Target: DUF1844 domain-containing protein, from Bacteria.

Target sequence: MAGCHKGDCGLSFGGAFMEEEQEDNPNYQFMSLVYSLSQTAMMQLGKITNPLTGKMERNIVQAKATIDMMEMLKEKTKGNLTRTEEKMILTNLSNLYLNYSDEVNKEPAQPDKPGSEKQEEKK

Starting binder, a nanobody numbered sequentially along its chain: QVKLEESGGGSVQTGGSLRLTCAASGRTSSLQVVGWFRQAPGKEREFVSGILLLSGITGYADSVKGRFTISRDNAKNTVDLQMNSLKPEDTAIYYCAAVGYLPPRVTPETMNYWGQGTQVTVSS

In silico complex, binder last:
Amino acid sequence: MAGCHKGDCGLSFGGAFMEEEQEDNPNYQFMSLVYSLSQTAMMQLGKITNPLTGKMERNIVQAKATIDMMEMLKEKTKGNLTRTEEKMILTNLSNLYLNYSDEVNKEPAQPDKPGSEKQEEKK
Amino acid sequence: QVKLEESGGGSVQTGGSLRLTCAASGRTSSLQVVGWFRQAPGKEREFVSGILLLSGITGYADSVKGRFTISRDNAKNTVDLQMNSLKPEDTAIYYCAAVGYLPPRVTPETMNYWGQGTQVTVSS
């Protein structure tokens, strides 16, 4: 840095050209929220275990609700995200939709045993 | 840096209740998991209960499920463990622990921060 002159530093303009990446200061709380919602959805899809118990539990209805929450977050923050933040939420949503589609296709007709009603019966 | 401090330990008789509190201070916004672990004399430290801080998902060891309840208070930056129907087997030093990422499995080895522990003694 010291004494660097144009043309003599070689990569100095490359550095200036990267200014946008230096100003791309992602909000750590936002990044953490997106990550946690993504992991929550993956747990609800049965793709990863609950790290507290080591058990897998699948609830496609809740998984969809969590994914919808991330979609709402994307929409409410549109135009107000850094490049890194936007890339992260879009990438995670894309991955979640792929995994959601995969899980829905495993049970296309049946057992909509969503835990919505029938299971609270006598069994 | 995060500091954890347990309180609420003590002695009770079988069937009694205690409420442990873990107070976190320092750079706590980076935390993702808080867990309670315990260690009885001559035994290894074992998982008791935990909470995933963003989602609020909780988990319990089978030996305490139905008797212990974990909860959090974001305003006070604390996590509590309500322990009901205590048994002599629950006698141990109880530790609060936390980590700033979401491990695939919560174990003593995955936790980065530990409190000093609080003694819980349950007599017959």

Every structure here is a computed model, and every change in binding is a model's score of that predicted interface, not a laboratory measurement.

## Round 1: Q32F

The first swap is Q32F, with the starting design as the template. Position 32 is in CDR1, the first of the nanobody's three binding loops. Gln32 rests only lightly against Ser32 and Ser36 on a target helix.

The variant scores above the template in predicted binding and becomes the new template. Phe32 now packs against target Ser36 and Leu37. In CDR3, the binder's Leu102 gains a backbone hydrogen bond to target Ser36 and packs on target Thr40, while Leu52 in CDR2 gives up its packing on target Pro51. The likely reason is that a large aromatic ring suits the greasy side chain of Leu37 better than a polar amide does.

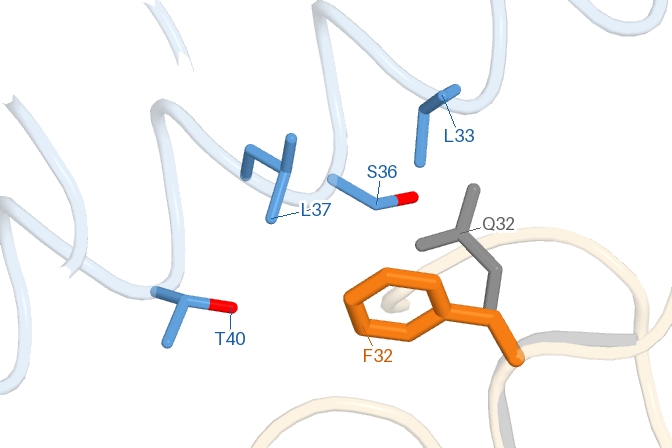
Close-up of Q32F, old side chain gray, new one orange and target residues Leu33, Ser36, Leu37 and Thr40 blue, with the old binder laid onto the new pose. These views use one predicted model apiece and draw its polar contacts as dashes; the discussion ignores those that don't recur across predictions.

## Round 2: S29I

This swap is also in CDR1. Ser29 of the binder makes a backbone hydrogen bond to target Gln29.

S29I ranks lower than the template, which stays in place. The hydrogen bond is gone, and Ile29 merely brushes target Gln29. Nearby, the binder's Ser30 now packs on that same glutamine and Tyr101 packs on target Tyr35, but Phe32 loses Leu37 and Ile57 loses Gln44. A plausible reading is that a greasy side chain is a poor partner for the polar Gln29.

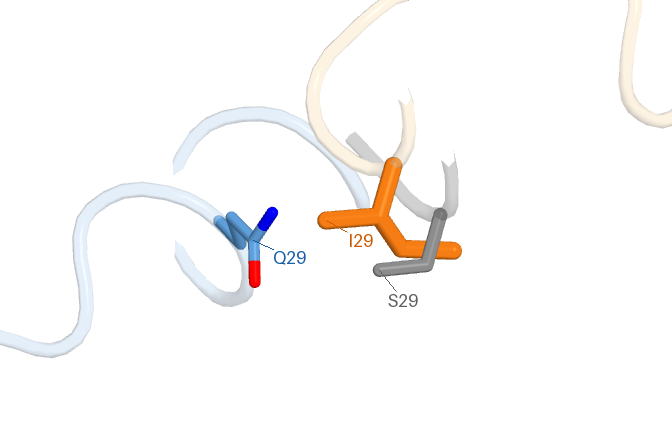
Close-up of S29I with target residue Gln29.

## Round 3: G59V

Gly59 is in CDR2, the second binding loop. It has no side chain and comes only lightly into contact with target Leu52 and Thr53.

The result falls far below the template, which is kept. The model finds no pose it can trust for this variant, so there are no new contacts to interpret. Glycine allows backbone shapes that a branched residue such as valine resists, and valine also adds bulk; either could plausibly upset the loop.

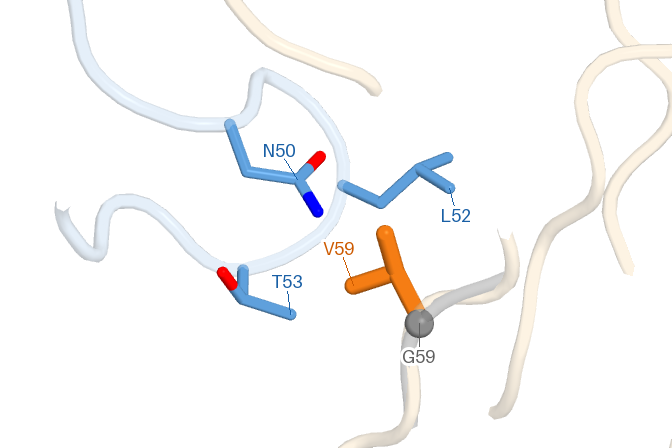
Close-up of G59V with target residues Asn50, Leu52 and Thr53, the variant laid onto the earlier design's pose.

## Round 4: I51P

Another CDR2 swap replaces Ile51, whose only contact is a slight one with target Leu52.

I51P scores far below the template, and nothing is carried forward. Again the model cannot settle on a reliable pose, so the contacts explain nothing directly. Proline stiffens the backbone and lacks the backbone N-H that other residues can use in hydrogen bonds, so the damage probably lies in the shape of the binder's own loop.

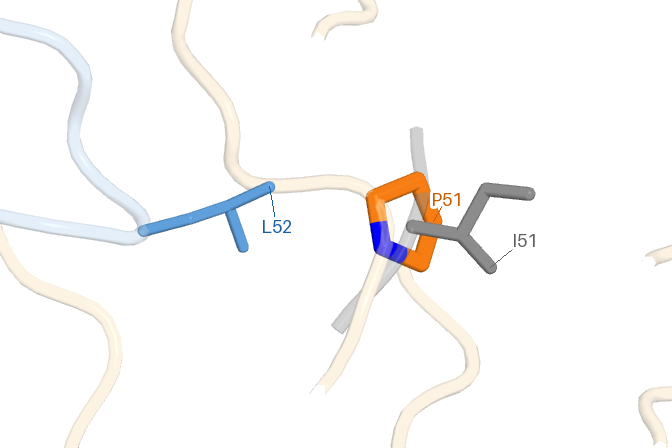
Close-up of I51P with target residue Leu52, the variant laid onto the earlier design's pose.

## Round 5: L102M

Leu102 is in CDR3, the third binding loop. In the template it packs on target Ser36, Gln39, Thr40 and Pro51, and its backbone hydrogen-bonds to Ser36.

With methionine there, the design ranks lower, and the template holds. Met102 keeps its packing on Gln39 and Pro51 but loses Ser36, hydrogen bond included, and Thr40. The binder's Ser29 picks up a hydrogen bond to target Gln29, while Phe32 loses Leu37 and Ile57 loses both Met43 and Gln44. Methionine is longer and more flexible than leucine, so it may fill this spot less snugly.

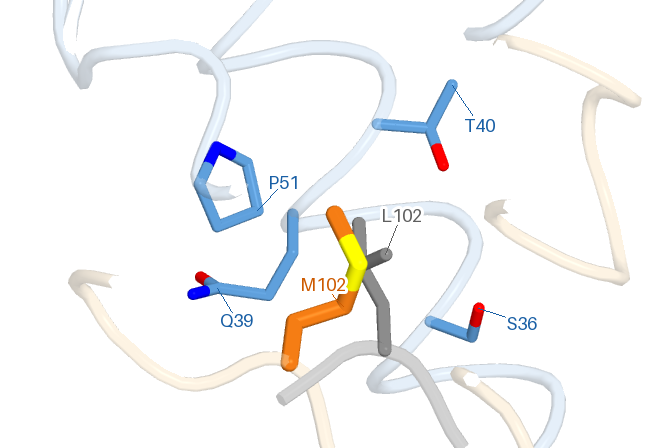
Close-up of L102M with target residues Ser36, Gln39, Thr40 and Pro51.

## Round 6: I57Y

Ile57, in CDR2, packs on target Met43 and Gln44. The swap puts a much larger aromatic residue in its place.

I57Y scores below the template and is not kept. Tyr57 still packs on Met43 and now reaches target Glu57, and the binder's Leu52 gains packing on Met43 and Pro51. Against that, Phe32 loses Leu37, Asp62 loses its salt bridge with target Lys55, and Leu102 loses its backbone hydrogen bond to Ser36. Tyrosine's size is the probable culprit: it finds new contacts of its own while others across the interface disappear.

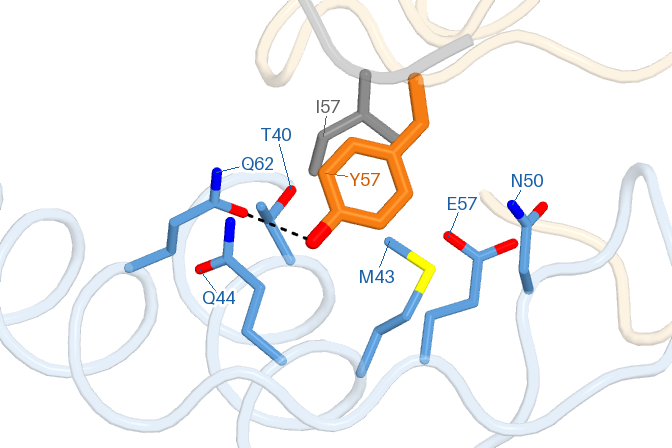
Close-up of I57Y with target residues Thr40, Met43, Gln44, Asn50, Glu57 and Gln62.

## Round 7: Y101K

Tyr101 sits in CDR3, next to Leu102, and makes only slight contact with target Tyr35 and Ser36.

Lysine here drops the design far below the template, which remains unchanged. Lys101 keeps no lasting contact with the target. Elsewhere, Phe32 loses Leu37 and Leu102 loses Thr40. The swap trades an aromatic ring for a flexible, positively charged chain, and no target partner for that charge appears in the model.

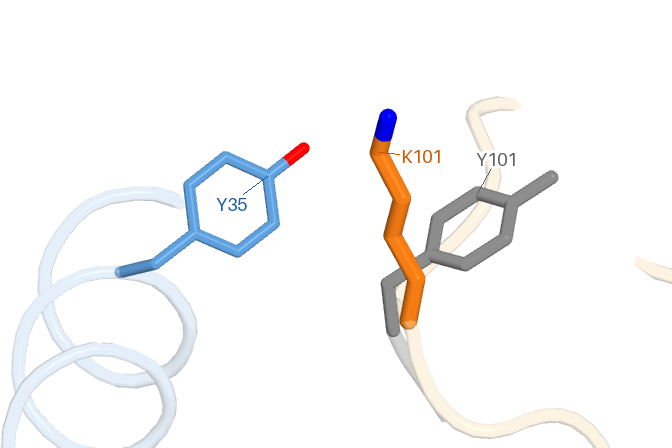
Close-up of Y101K with target residue Tyr35, the old binder laid onto the new pose.

## Round 8: P103I

Pro103 follows Leu102 in CDR3 and just reaches target Pro51.

P103I ranks far lower than the template, so the proline stays. Ile103 makes the same faint contact with Pro51, which means the direct contacts do not account for the drop. The changes are elsewhere: Phe32 shifts its packing from Leu37 to Ser32, Leu52 gains Met43 and Pro51, Ile57 loses Met43, and Leu102 loses its backbone hydrogen bond to Ser36. Proline is unusually rigid, so it may be holding CDR3 in a useful shape.

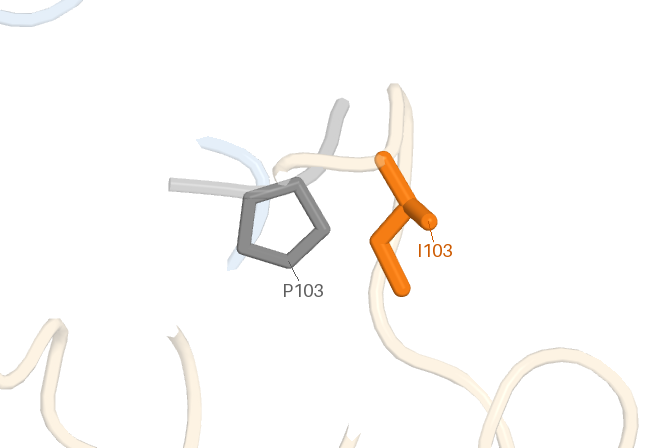
Close-up of P103I, with no target residue close enough to be drawn.

## Round 9: Y101F

Position 101 comes up again, this time with a gentler swap. Tyr101 still has only its slight contacts with target Tyr35 and Ser36, and phenylalanine differs from it only by lacking the hydroxyl group.

The variant scores below the template, though its fall is smaller than that of Y101K. Phe101 has no steady contact with the target. The binder's Leu54 gains packing on target Leu33, but Phe32 loses Leu37, and Leu102 loses both its backbone hydrogen bond to Ser36 and its packing on Thr40. The hydroxyl seems to matter, although the listed contacts do not show what it does.

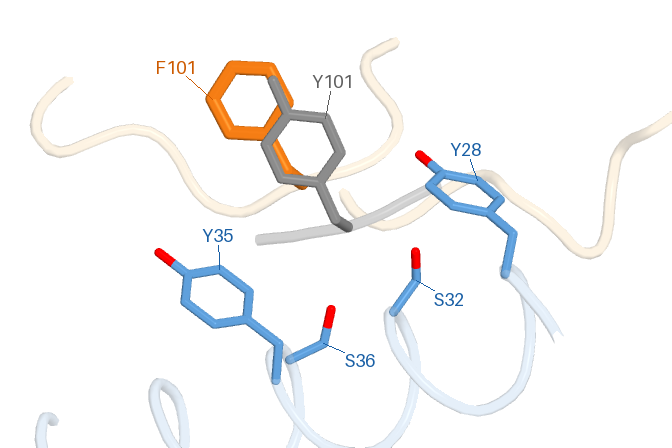
Close-up of Y101F with target residues Tyr28, Ser32, Tyr35 and Ser36.

## Round 10: G100S

Gly100, also in CDR3, comes just within reach of target Ser32.

G100S ranks lower, and the template carries on as before. Ser100 holds no steady target contact. Leu52 gains packing on Met43, but Phe32 loses Leu37 and Ile57 loses Met43 and Gln44. Glycine is the most flexible residue, so even a small side chain may restrict how this loop settles.

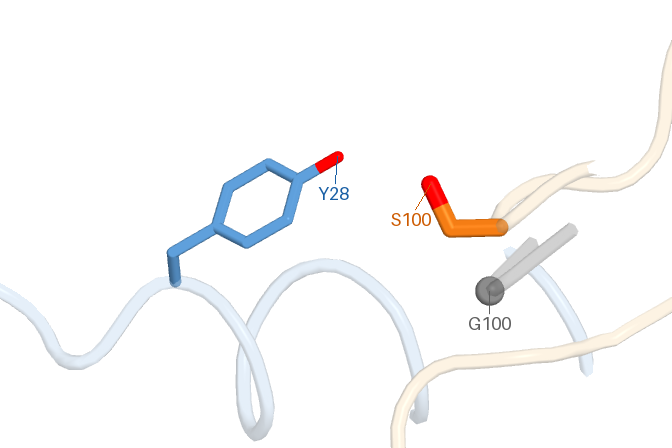
Close-up of G100S with target residue Tyr28.

## Round 11: I57V

Back in CDR2, this swap trims Ile57, which packs on target Met43 and Gln44, by a single carbon.

I57V scores above the template and replaces it. Val57 keeps Met43 and gives up Gln44. Phe32 adds packing on target Leu33, and Leu52 adds Thr40. Together with the drop seen for tyrosine, this suggests that the site prefers a compact greasy side chain.

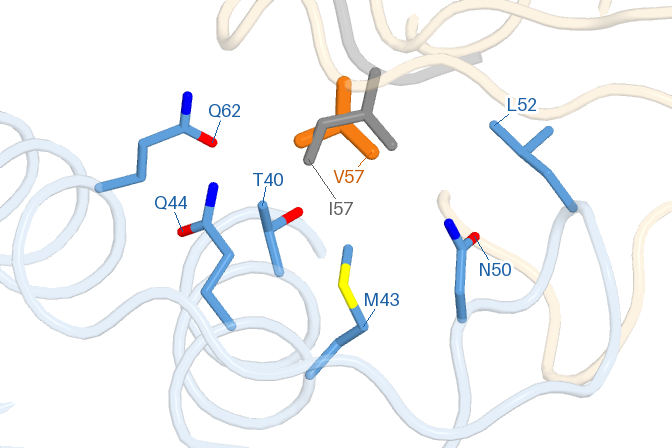
Close-up of I57V with target residues Thr40, Met43, Gln44, Asn50, Leu52 and Gln62.

## Round 12: F32M

The template's Phe32, in CDR1, now packs on target Leu33, Ser36 and Leu37. The swap replaces it with methionine, which is also greasy but has no ring.

The design falls far below the template, and Phe32 stays. Met32 packs only on target Ser32. Ser29 loses its backbone hydrogen bond to Gln29, Leu52 loses Thr40, and Leu102 loses its backbone hydrogen bond to Ser36. Since glutamine also ranks below phenylalanine here, the broad aromatic ring is probably what this spot rewards.

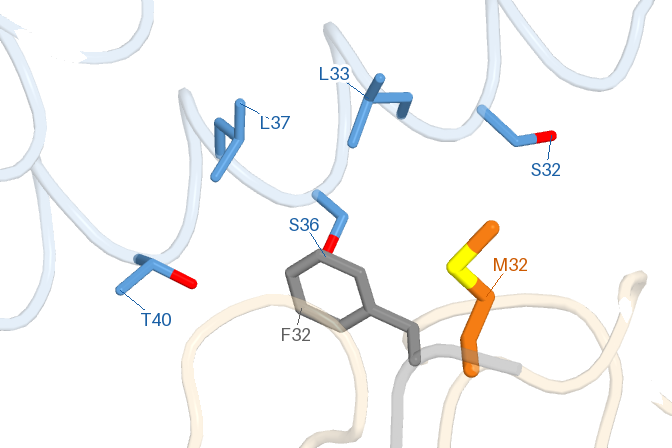
Close-up of F32M with target residues Ser32, Leu33, Ser36, Leu37 and Thr40.

## Round 13: P103I

This swap has been seen before, but the template now carries Val57. Pro103 in CDR3 still does no more than graze target Pro51.

Once more the variant ranks far below the template. Ile103 touches Pro51 just as faintly as proline did. Leu52 gains Met43, and Leu54 gains Leu33 and Leu37, yet Ser29 loses its backbone hydrogen bond to Gln29, Phe32 loses Leu37, and Leu52 loses Thr40. The repeat fits the idea that proline's rigidity supports the loop, though the contacts do not prove it.

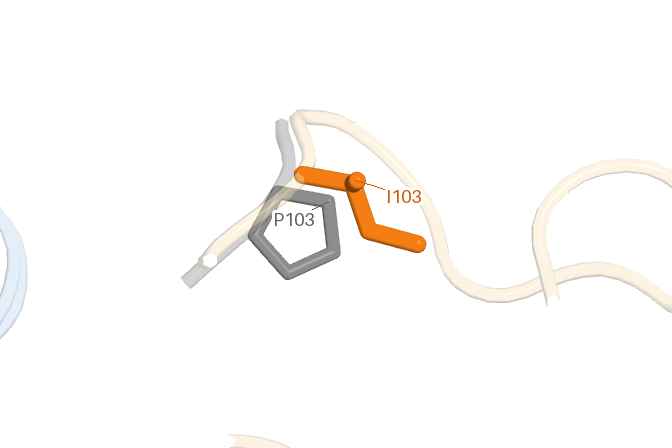
Close-up of P103I on the template carrying Val57, with no target residue close enough to be drawn.

## Round 14: V57L

Val57, in CDR2, packs on target Met43. Leucine is greasy too, but longer, and it branches further from the backbone.

V57L scores far below the template, so valine is kept. Leu57 has only loose contact with Met43, Asn50 and Leu52. The side chain of Arg105 gains hydrogen bonds to the backbone of target Leu52 and Thr53, and Leu54 gains Ser36, but Ser29 loses its backbone hydrogen bond to Gln29, Phe32 loses Leu37, and Leu52 loses Thr40. Side-chain shape, not just greasiness, appears to decide the fit.

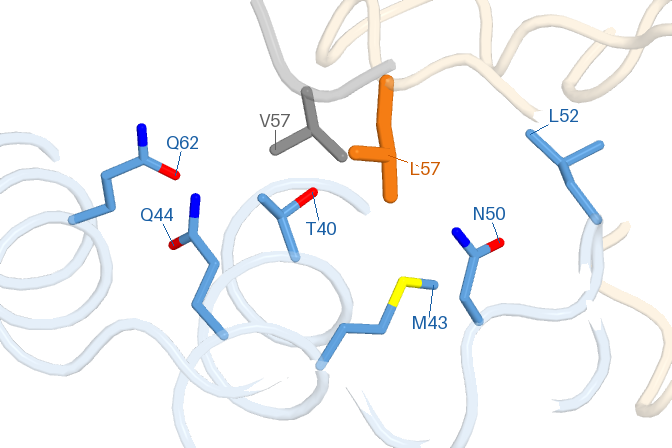
Close-up of V57L with target residues Thr40, Met43, Gln44, Asn50, Leu52 and Gln62.

## Round 15: S55V

Ser55 is another CDR2 residue, small and polar, with slight contacts to target Thr40 and Gln44.

S55V ranks higher than the template and takes its place. Val55 packs firmly on Thr40, and Leu54 beside it gains packing on target Leu37. Leu102 gives up its own packing on Thr40. Valine offers more greasy surface than serine, which probably suits the methyl group of Thr40.

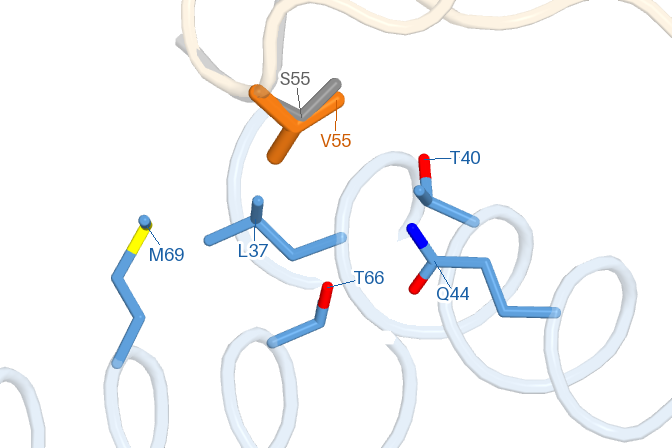
Close-up of S55V with target residues Leu37, Thr40, Gln44, Thr66 and Met69.

## Round 16: S30E

Ser30, in CDR1, sits at the margin of contact with target Gln29.

Glutamate there leaves the score level with the template, which is retained. Glu30 touches Gln29 as lightly as serine did, and no other listed contact changes. Gln29 is uncharged, so the new negative charge has no opposite charge there to pair with.

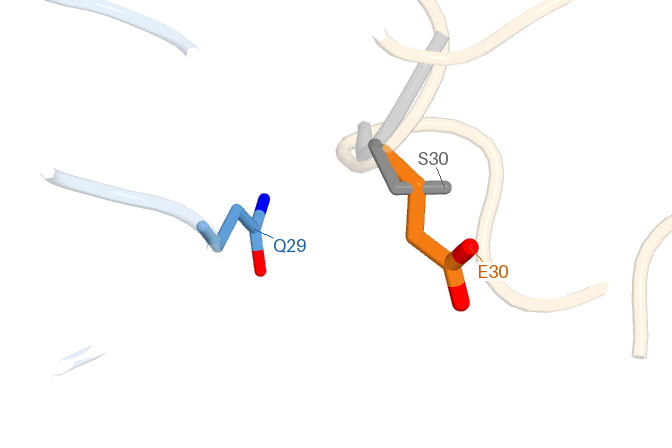
Close-up of S30E with target residue Gln29.

## The design that stands

The best design carries Q32F, I57V and S55V, and it scores far above the start in predicted binding.

Final binder sequence: QVKLEESGGGSVQTGGSLRLTCAASGRTSSLFVVGWFRQAPGKEREFVSGILLLVGVTGYADSVKGRFTISRDNAKNTVDLQMNSLKPEDTAIYYCAAVGYLPPRVTPETMNYWGQGTQVTVSS

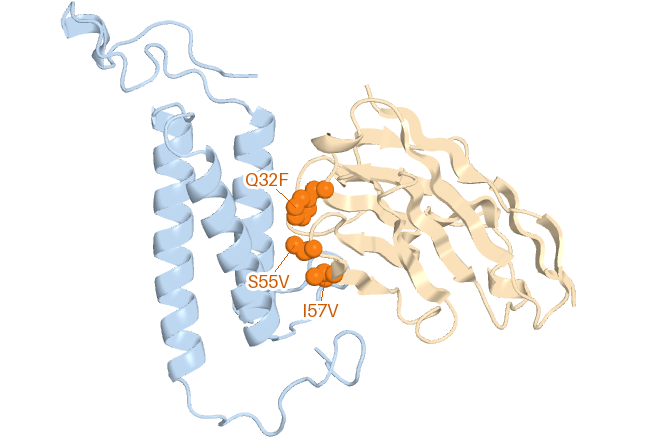
The whole final complex, target pale blue and binder pale orange, with the side chains that differ from the start as orange spheres.

## What this target wants

The predictions favor a greasy, closely fitted surface against the target helix that runs through Leu33, Ser36, Leu37, Thr40 and Met43. At position 32 of the binder, they favor phenylalanine over both glutamine and methionine. At 57, they favor valine: isoleucine is workable, while tyrosine and leucine rank lower. At 55, valine beats serine, the only alternative tried.

CDR3 calls for restraint. Leu102 is favored over methionine, and Tyr101 over both phenylalanine and lysine, even though the tyrosine has little direct contact. Pro103 and Gly100 also look worth keeping, probably for the loop's shape. The same caution applies in CDR2 to Gly59, where valine fails badly, and to Ile51, where proline does.

At the polar edge near target Gln29, isoleucine at position 29 is disfavored, while position 30 accepts serine or glutamate equally.

Some contacts in the final model were never tested by a swap: Phe47 and Leu52 packing on target Leu52, Arg105 and Val106 hydrogen-bonding to the backbone of target Pro51, and Asp62 forming a salt bridge with target Lys55. Keeping them is the cautious choice. The binder's Lys65 lies near Lys55 with the same charge, so a neutral or acidic residue there is a reasonable but untried idea.

The broad lesson is to fill the greasy helix surface with side chains of the right shape, and to avoid extra bulk, unpaired charge and changes to the residues that seem to shape the loops.